Researcher: The surface this nanobody covers combines an acidic stretch of loop and helix with a proline-rich, aromatic loop. It belongs to an oxidoreductase from Magnetospirillum gryphiswaldense.

The target sequence is: MSRVRLFMAASVDGYIATADGCLDWLEPYDGSDFGYDRLMAEVEVVVVGRTTFDLIAGFPAWPYPGKRVVVLTHRPLLSPPAGVECHAGDVAALTERLRRQCSADIFIDGGAQTVRAFLDADLIDHLDLFTIPILLGQGIPRFLPSRRRTSLRLADSETMAQGVVRSTYLRP

The starting binder is: EVKLVESGGGLVQPGGSLRLSCAASGSTFSIYAMGWYRQTPGKQRDLVADIFTDGITNYGDSVKGRFTISRDNTKNTVYLQMNSLKPEDTAVYYCYGMKRGFRAYWGQGTQVTVSS

Folding the sequences together gives this model.
């Protein structure tokens, strides 16, 4: 069964970026790739929201070579790149379709509204969370407010270089 | 912070060859792609070539078959071998690097001029 996965770094106080979206605070901690290459080797499909797609479409290098990309949007892409498709329905229907179509994992790579949609629908199977040893004080939260509590089971944790801690959470 | 330094540009006759280098220094571990864009005056930057850590390469249509990108992971350096150069290849060539977390870095550019 394809796993639906998150892979996110945040400060000790729970922020993924400064309020203005700056990531300069991560630069001292780039001594490890956090296992991203292993993640991508296990992933067949990436799901992103429309705002994230619009951002990465302007990048000099496409971040998901060789992967299917599903963009959550009510407005269809008129000329989508090869391997890019849209989905306008709910995320549970998307997930059920992708699990039937795919043998490898599904990576939810944001934005924050997309992550919340999957969490609210109880669709996340595997969370790799990286705690960076810094307090940002304020910023963009890793998880937006949710209407529900979601229980998780710690499957593994690892102290990494420069005081980074990885925690892998699964379904109870 | 990542710093990118290009070298190897210059003047060459049509049909000639050049090899560009781009060395990355600083926090380079999470760079997943490096490559080259070029820009002629008054135009937007166009993709020339890039290479990913897993070896996937991409080329702009106008340079396919003439240019080859390669990477030396031990030196965090990419190379662009430019063969069969044409006057329309004249441009400033900008190295770039992409880090995870949607972070892009650009070099200051190196001039390539193809002229008799």
């Amino acid at each position: 069964m394809s796993r639906v996965r998150l892979f996110m770094a945040a400060s000790v106080d729970g922020y993924i970026a400064t309020a203005d979206g700056c990531l300069d605070w991560l630069e001292p901690y780039d001594g490890s790739d956090f296992g991203y290459d292993r993640l991508m080797a296990e992933v067949e499909v990436v799901v992103v929201g429309r705002t994230t797609f619009d951002l990465i479409a302007g990048f000099p290098a496409w971040p998901y070579p060789g992967k299917r990309v599903v963009v959550l949007t009510h407005r269809p892409l008129l000329s989508p790149p090869a391997g890019v498709e849209c989905h306008a329905g709910d995320v549970a229907a998307l997930t059920e379709r992708l699990r039937r179509q795919c043998s490898a994992d599904i990576f939810i790579d944001g934005g924050a509204q997309t992550v919340r949609a999957f969490l609210d629908a109880d669709l996340i199977d595997h969370l790799d969370l990286f705690t960076i040893p810094i307090l940002l004080g304020q910023g963009i939260p890793r998880f937006l407010p949710s209407r529900r509590r979601t229980s998780l089971r710690l499957a593994d944790s690892e102290t990494m270089a420069q005081g980074v801690v990885r925690s892998t959470y699964l379904r109870p | 912070e990542v710093k990118l330094v290009e070298s190897g540009g210059g003047l060459v006759q049509p049909g000639g060859s050049l090899r560009l280098s781009c060395a990355a220094s600083g926090s380079t571990f999470s760079i997943y792609a490096m490559g080259w864009y070029r820009q002629t005056p008054g135009k937007q930057r166009d993709l020339v070539a890039d290479i990913f850590t897993d070896g996937i390469t991409n080329y702009g249509d106008s340079v396919k078959g003439r240019f080859t990108i390669s990477r030396d992971n031990t030196k965090n350096t990419v190379y662009l071998q430019m063969n069969s150069l044409k006057p329309e290849d004249t441009a400033v060539y900008y190295c770039y690097g992409m880090k995870r977390g949607f972070r892009a870095y650009w070099g200051q550019g190196t001039q390539v001029t193809v002229s008799s």

Modeller: Every structure and every effect on binding here is a computed prediction, not a measurement. Residues are numbered sequentially along each chain, without an antibody scheme.

Researcher: The first trial puts tyrosine in place of Phe52, in the binder's CDR2. Does it attach better?

Modeller: Yes, it is predicted to attach better. Either ring rests against the target's Trp62 and Pro65, but tyrosine adds a hydrogen bond to the Trp62 backbone. That bond, gained without losing the packing, probably explains the improvement. Tyr52 is kept.

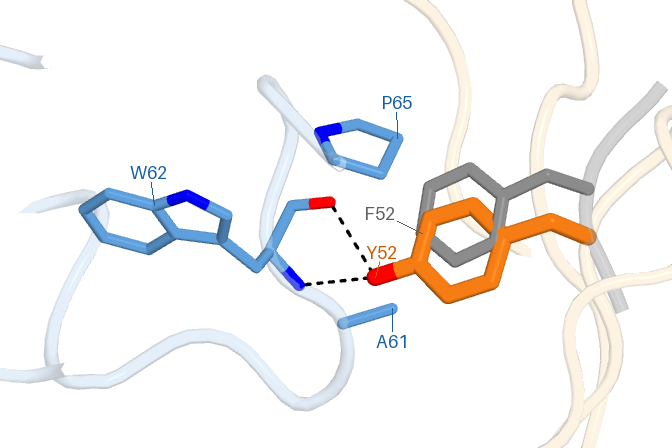
Tyrosine in place of Phe52, with the old side chain gray, the new one orange, and target Ala61, Trp62 and Pro65 blue. Dashes in these pictures mark polar contacts in a single prediction; the description keeps to bonds found in a majority of the models.

Researcher: On that design, do threonines in place of Gly101 and Arg103, in CDR3, weaken or strengthen the grip?

Modeller: They strengthen the predicted grip, and both carry forward. Thr101 meets target Leu26 and hydrogen-bonds to Glu27, where glycine only grazes Leu23. Thr103 gives up arginine's contact with target Leu23 and its salt bridges to Glu27 and Asp30, while the binder's Phe29 and Ser30 gain backbone hydrogen bonds to Asp30. The gains seem to outweigh the losses, though neither substitution can be credited alone.

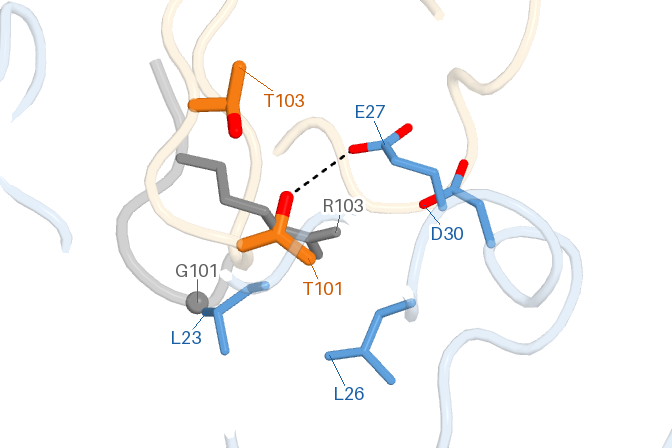
Threonines in place of Gly101 and Arg103, with target Leu23, Leu26, Glu27 and Asp30.

Researcher: Weaker or stronger: arginine in place of Ser27 in CDR1, with tyrosine in place of Arg100 and glutamate in place of Phe102 in CDR3?

Modeller: Far weaker by prediction, so all are dropped. The variant cannot be placed reliably, leaving only the old contacts as clues. Ser27 lies against target Asp30, Arg100 against Tyr36 and Asp37, and Phe102 among Leu23, Leu55, Ile56 and Phe59. Removing the Asp37 salt bridge and bringing a charge to that oily patch could both hurt.

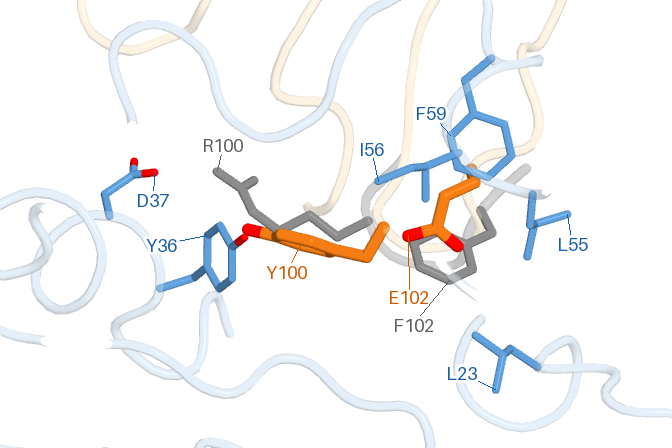
Tyrosine in place of Arg100 and glutamate in place of Phe102, laid onto the earlier pose, with target Leu23, Tyr36, Asp37, Leu55, Ile56 and Phe59.

Researcher: Does the binder attach better with tryptophan in place of Met98, in CDR3?

Modeller: No, it is expected to attach less well, so Met98 stays. Methionine sits on target Phe59 and Pro60. Tryptophan also reaches Ala61, Trp62 and Pro63, but the binder shifts. Its Tyr32 and Thr53 find new partners, while its Phe29 and Ser30 lose their backbone bonds to target Asp30. The rigid ring may be too bulky here.

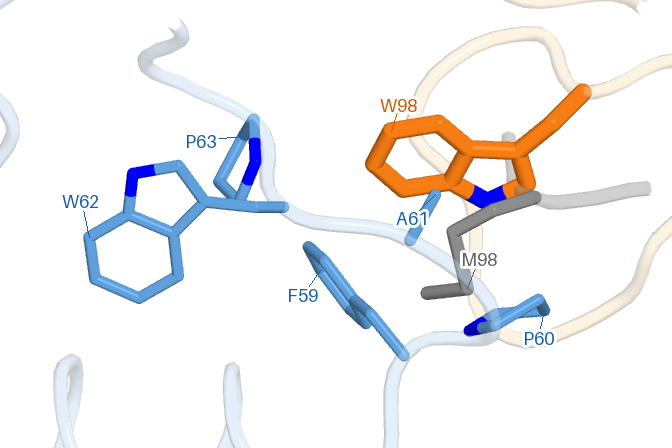
Tryptophan in place of Met98, with target Phe59 through Pro63.

Researcher: What happens to the grip with threonine in place of Ser27, plus aspartate in place of Tyr96 and tryptophan in place of Tyr105 in CDR3?

Modeller: The predicted grip weakens greatly, with no dependable binding arrangement, and none is kept. In the best design so far, Ser27 touches target Asp30 and Tyr105 only brushes Glu27, whereas Tyr96 covers Pro60 and Ala61 and bonds to the Pro60 backbone. A short acid would suit that nonpolar spot poorly, but its effect is not isolated.

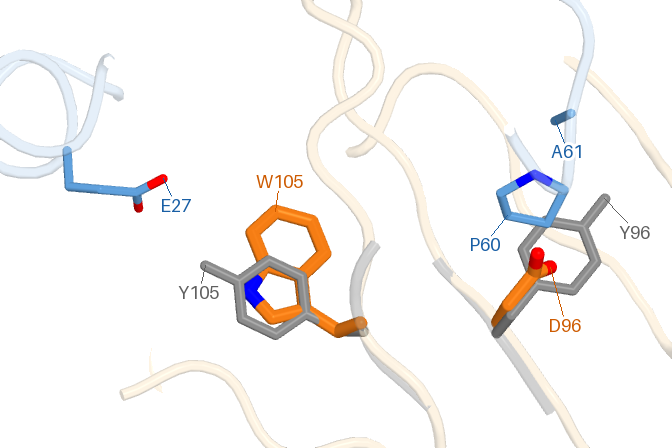
Aspartate in place of Tyr96 and tryptophan in place of Tyr105, laid onto the earlier pose, with target Glu27, Pro60 and Ala61.

Researcher: Weaker or stronger with just asparagine in place of Arg100?

Modeller: Weaker, as modelled, so Arg100 remains. Arginine lies along target Tyr36 and forms a salt bridge with Asp37. Asparagine does neither and merely skims Leu23, apparently lacking the necessary reach and charge.

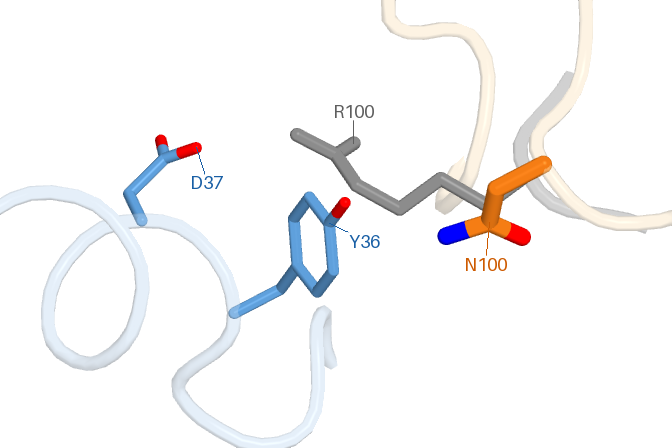
Asparagine in place of Arg100, with target Tyr36 and Asp37.

Researcher: Does attachment improve with alanine in place of Phe29 in CDR1 and asparagine in place of Asp54 in CDR2?

Modeller: No, predicted attachment is about as before, and the pair is not adopted. Ala29 keeps the backbone bond and packing with target Asp30 but loses Gly31, Ser32 and Asp33. Asn54 grazes target Pro65, where aspartate has no steady partner. The ring looks dispensable, unless the two effects cancel.

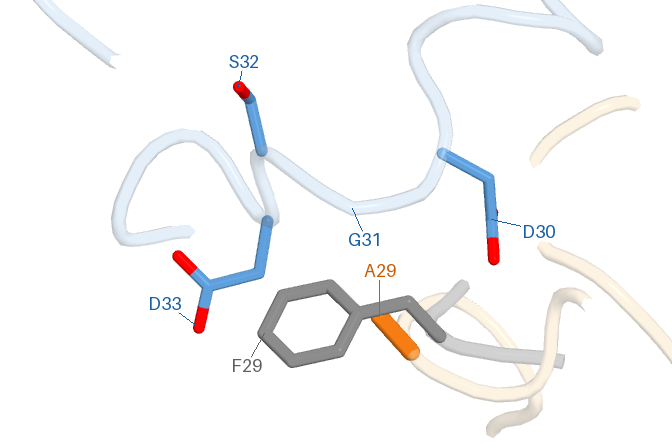
Alanine in place of Phe29, with target Asp30 through Asp33.

Researcher: Does alanine in place of Phe29, with glycines in place of Ser30 and Phe102, weaken or strengthen the grip?

Modeller: It strengthens the computed grip, making this the best design so far. Ala29 retains only packing on target Asp30, and Gly30 loses serine's hydrogen bonds to it. Gly102 leaves the hydrophobic patch, scarcely reaching target Phe59, and binder Tyr96 loses its bond to Pro60. These losses do not explain the gain. Glycine may let the loops settle more comfortably, but that is conjecture.

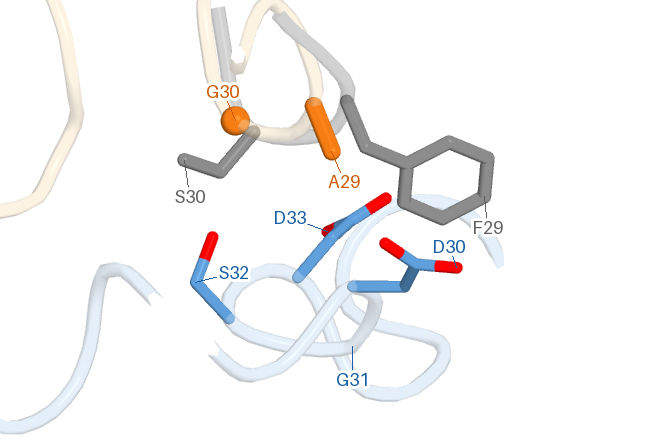
Alanine in place of Phe29 and glycine in place of Ser30, with target Asp30 through Asp33.

Researcher: Weaker or stronger: tryptophan in place of Asp54 and methionine in place of Gly102?

Modeller: Weaker in the prediction, and neither is retained. Trp54 reaches target Tyr36 and Pro65 from a previously idle position, and Met102 rests on Leu23, Leu55 and Phe59. The added hydrophobic contact gives no clear reason for the decline, and either substitution could be responsible.

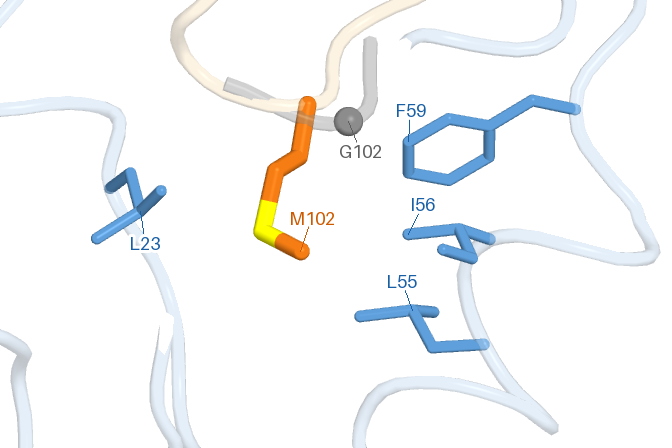
Methionine in place of Gly102, with target Leu23, Leu55, Ile56 and Phe59.

Researcher: Does it attach better with tyrosine in place of Ala29, serine in place of Gly30 and leucine in place of Gly102?

Modeller: No, it is predicted to attach less well, so these are discarded. Tyr29 and Ser30 restore hydrogen bonds to target Asp30, and the ring extends over Gly31 and Ser32. Leu102 meets target Leu23 and Phe59, while binder Thr101 loses Leu23. As in the previous trial, filling position 102 accompanies a decline, though again alongside other changes.

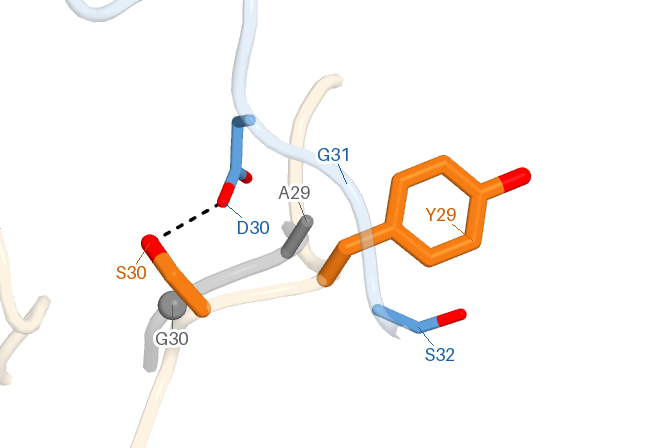
Tyrosine in place of Ala29 and serine in place of Gly30, with target Asp30, Gly31 and Ser32.

Researcher: How do valines in place of Ala33 in CDR1 and Ile56 in CDR2 affect the grip?

Modeller: They weaken the modelled grip and are left out. Val33 touches target Ala61 more fully than alanine, but the shorter Val56 nearly loses Pro65. The binder's Tyr32 also lets go of target Ala61, and its Ala29 leaves Asp30. Crowding at one position or lost reach at the other could be the cause.

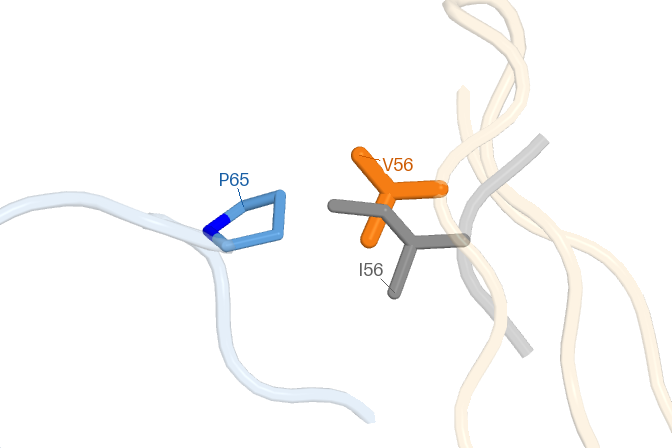
Valine in place of Ile56, with target Pro65.

Researcher: Weaker or stronger with alanine in place of Ser27, leucine in place of Gly30 and asparagine in place of Tyr32, all in CDR1?

Modeller: Predicted binding is weaker, so the design stays as it is. Binder positions 27 and 30 have no stable contact before or after. Tyr32 lies against target Ala61 and Pro63 and bonds to the Ala61 backbone. Asparagine loses all of that, making it the likeliest cause.

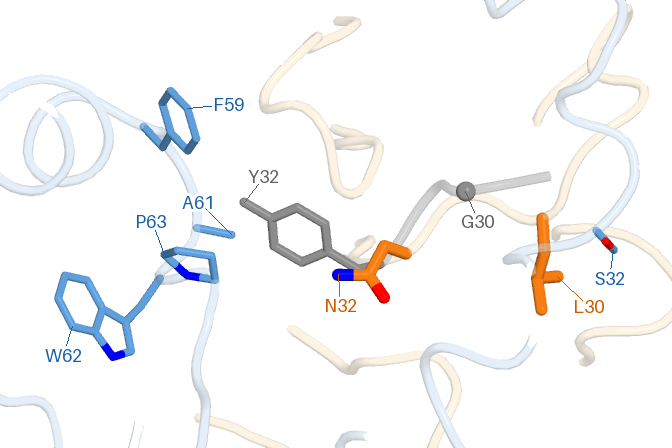
Asparagine in place of Tyr32 and leucine in place of Gly30, with target Ser32, Phe59, Ala61, Trp62 and Pro63.

Researcher: Does it attach better with leucine in place of Gly30, arginine in place of Met34 in CDR1, and asparagine in place of Asp54?

Modeller: Yes, it is expected to attach better, and all three carry forward. From previously unengaged positions, Leu30 brushes target Tyr29, Ser32 and Asp33, and Asn54 brushes Pro65. Binder Ala29 gains contact with target Ser32. Arg34, like methionine, has no steady target partner. Such light contacts do not reveal which substitution helps.

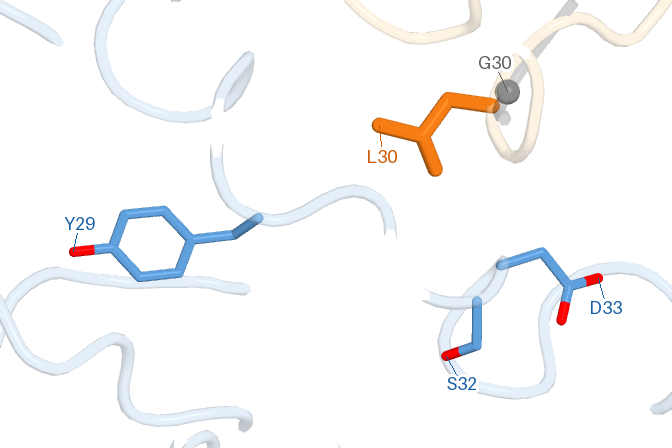
Leucine in place of Gly30, with target Tyr29, Ser32 and Asp33.

Researcher: Is the grip weakened or strengthened by phenylalanine in place of Tyr52, methionine in place of Tyr96 and isoleucine in place of Thr101?

Modeller: Weakened, by prediction, so none is kept. Phe52 loses the bond to target Trp62, Met96 keeps Pro60 but loses Ala61, and the binder's framework Tyr37 loses its packing against Pro60. Ile101 adds target Glu27 to Leu23 and Leu26, and Asn54 bonds to the Pro65 backbone, seemingly without compensating. This agrees with the first trial's preference for tyrosine.

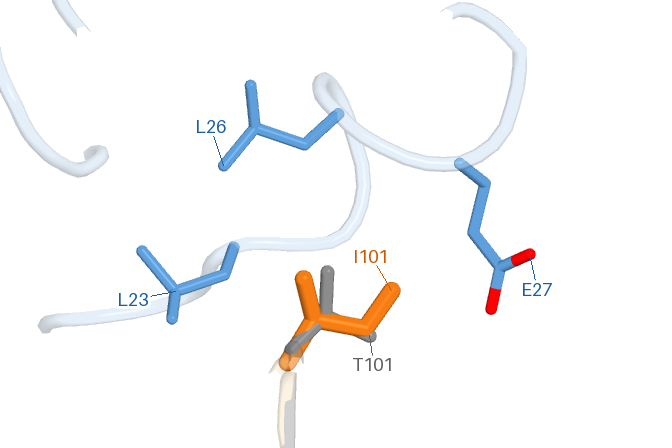
Isoleucine in place of Thr101, with target Leu23, Leu26 and Glu27.

Researcher: Weaker or stronger: lysine in place of Thr53 in CDR2, with alanine in place of Thr103 and lysine in place of Tyr105?

Modeller: Neither, as predicted binding is about the same, and they are not adopted. Lys53 turns threonine's hydrogen bond with target Asp37 into a salt bridge, but binder Arg100 loses its own bridge there. Ala103 still only grazes target Glu27, and Lys105 forfeits tyrosine's bond to it. Elsewhere the binder's Ser27, Tyr32 and Thr101 gain contacts and its Ala104 leaves target Pro60, so the changes appear to balance.

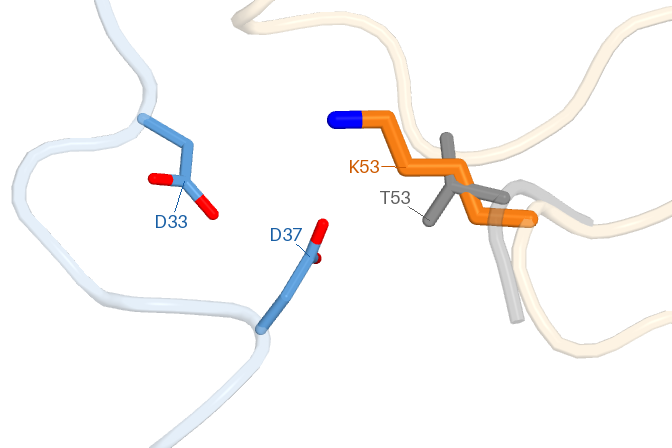
Lysine in place of Thr53, with target Asp33 and Asp37.

Researcher: Which design is best overall?

Modeller: The one from the thirteenth trial, predicted to bind far better than the start, with a confidently modelled interface. It carries Ala29, Leu30, Arg34, Tyr52, Asn54, Thr101, Gly102 and Thr103.

Its sequence is: EVKLVESGGGLVQPGGSLRLSCAASGSTALIYARGWYRQTPGKQRDLVADIYTNGITNYGDSVKGRFTISRDNTKNTVYLQMNSLKPEDTAVYYCYGMKRTGTAYWGQGTQVTVSS

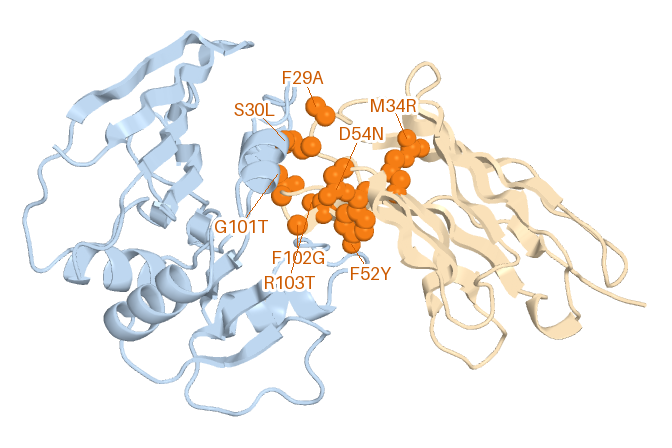
The whole final complex, with the target pale blue, the binder pale orange, and side chains that differ from the start as orange spheres.

Researcher: What does this target want from a binder?

Modeller: Along the target loop from Phe59 to Pro65, the predictions favor tyrosines that both pack and hydrogen-bond to its backbone, at binder positions 32, 37 and 52. The binder's Ile56, Tyr96, Met98, Ala104 and Trp106 complete that cover. On the acidic side, they favor a long, positive side chain at binder position 100, reaching target Tyr36 and Asp37. The binder's Lys99 and Tyr105 hold target Glu27, and its Thr101 rests on Leu23 and Leu26.

Single substitutions argue against tryptophan at binder position 98 and asparagine at 100. Combined ones suggest, less certainly, keeping the rings at 32 and 96, the reach of isoleucine at 56, and small residues at 29 and 102. Avoid adding bulk simply to touch more surface, since here that repeatedly accompanies weaker predicted binding.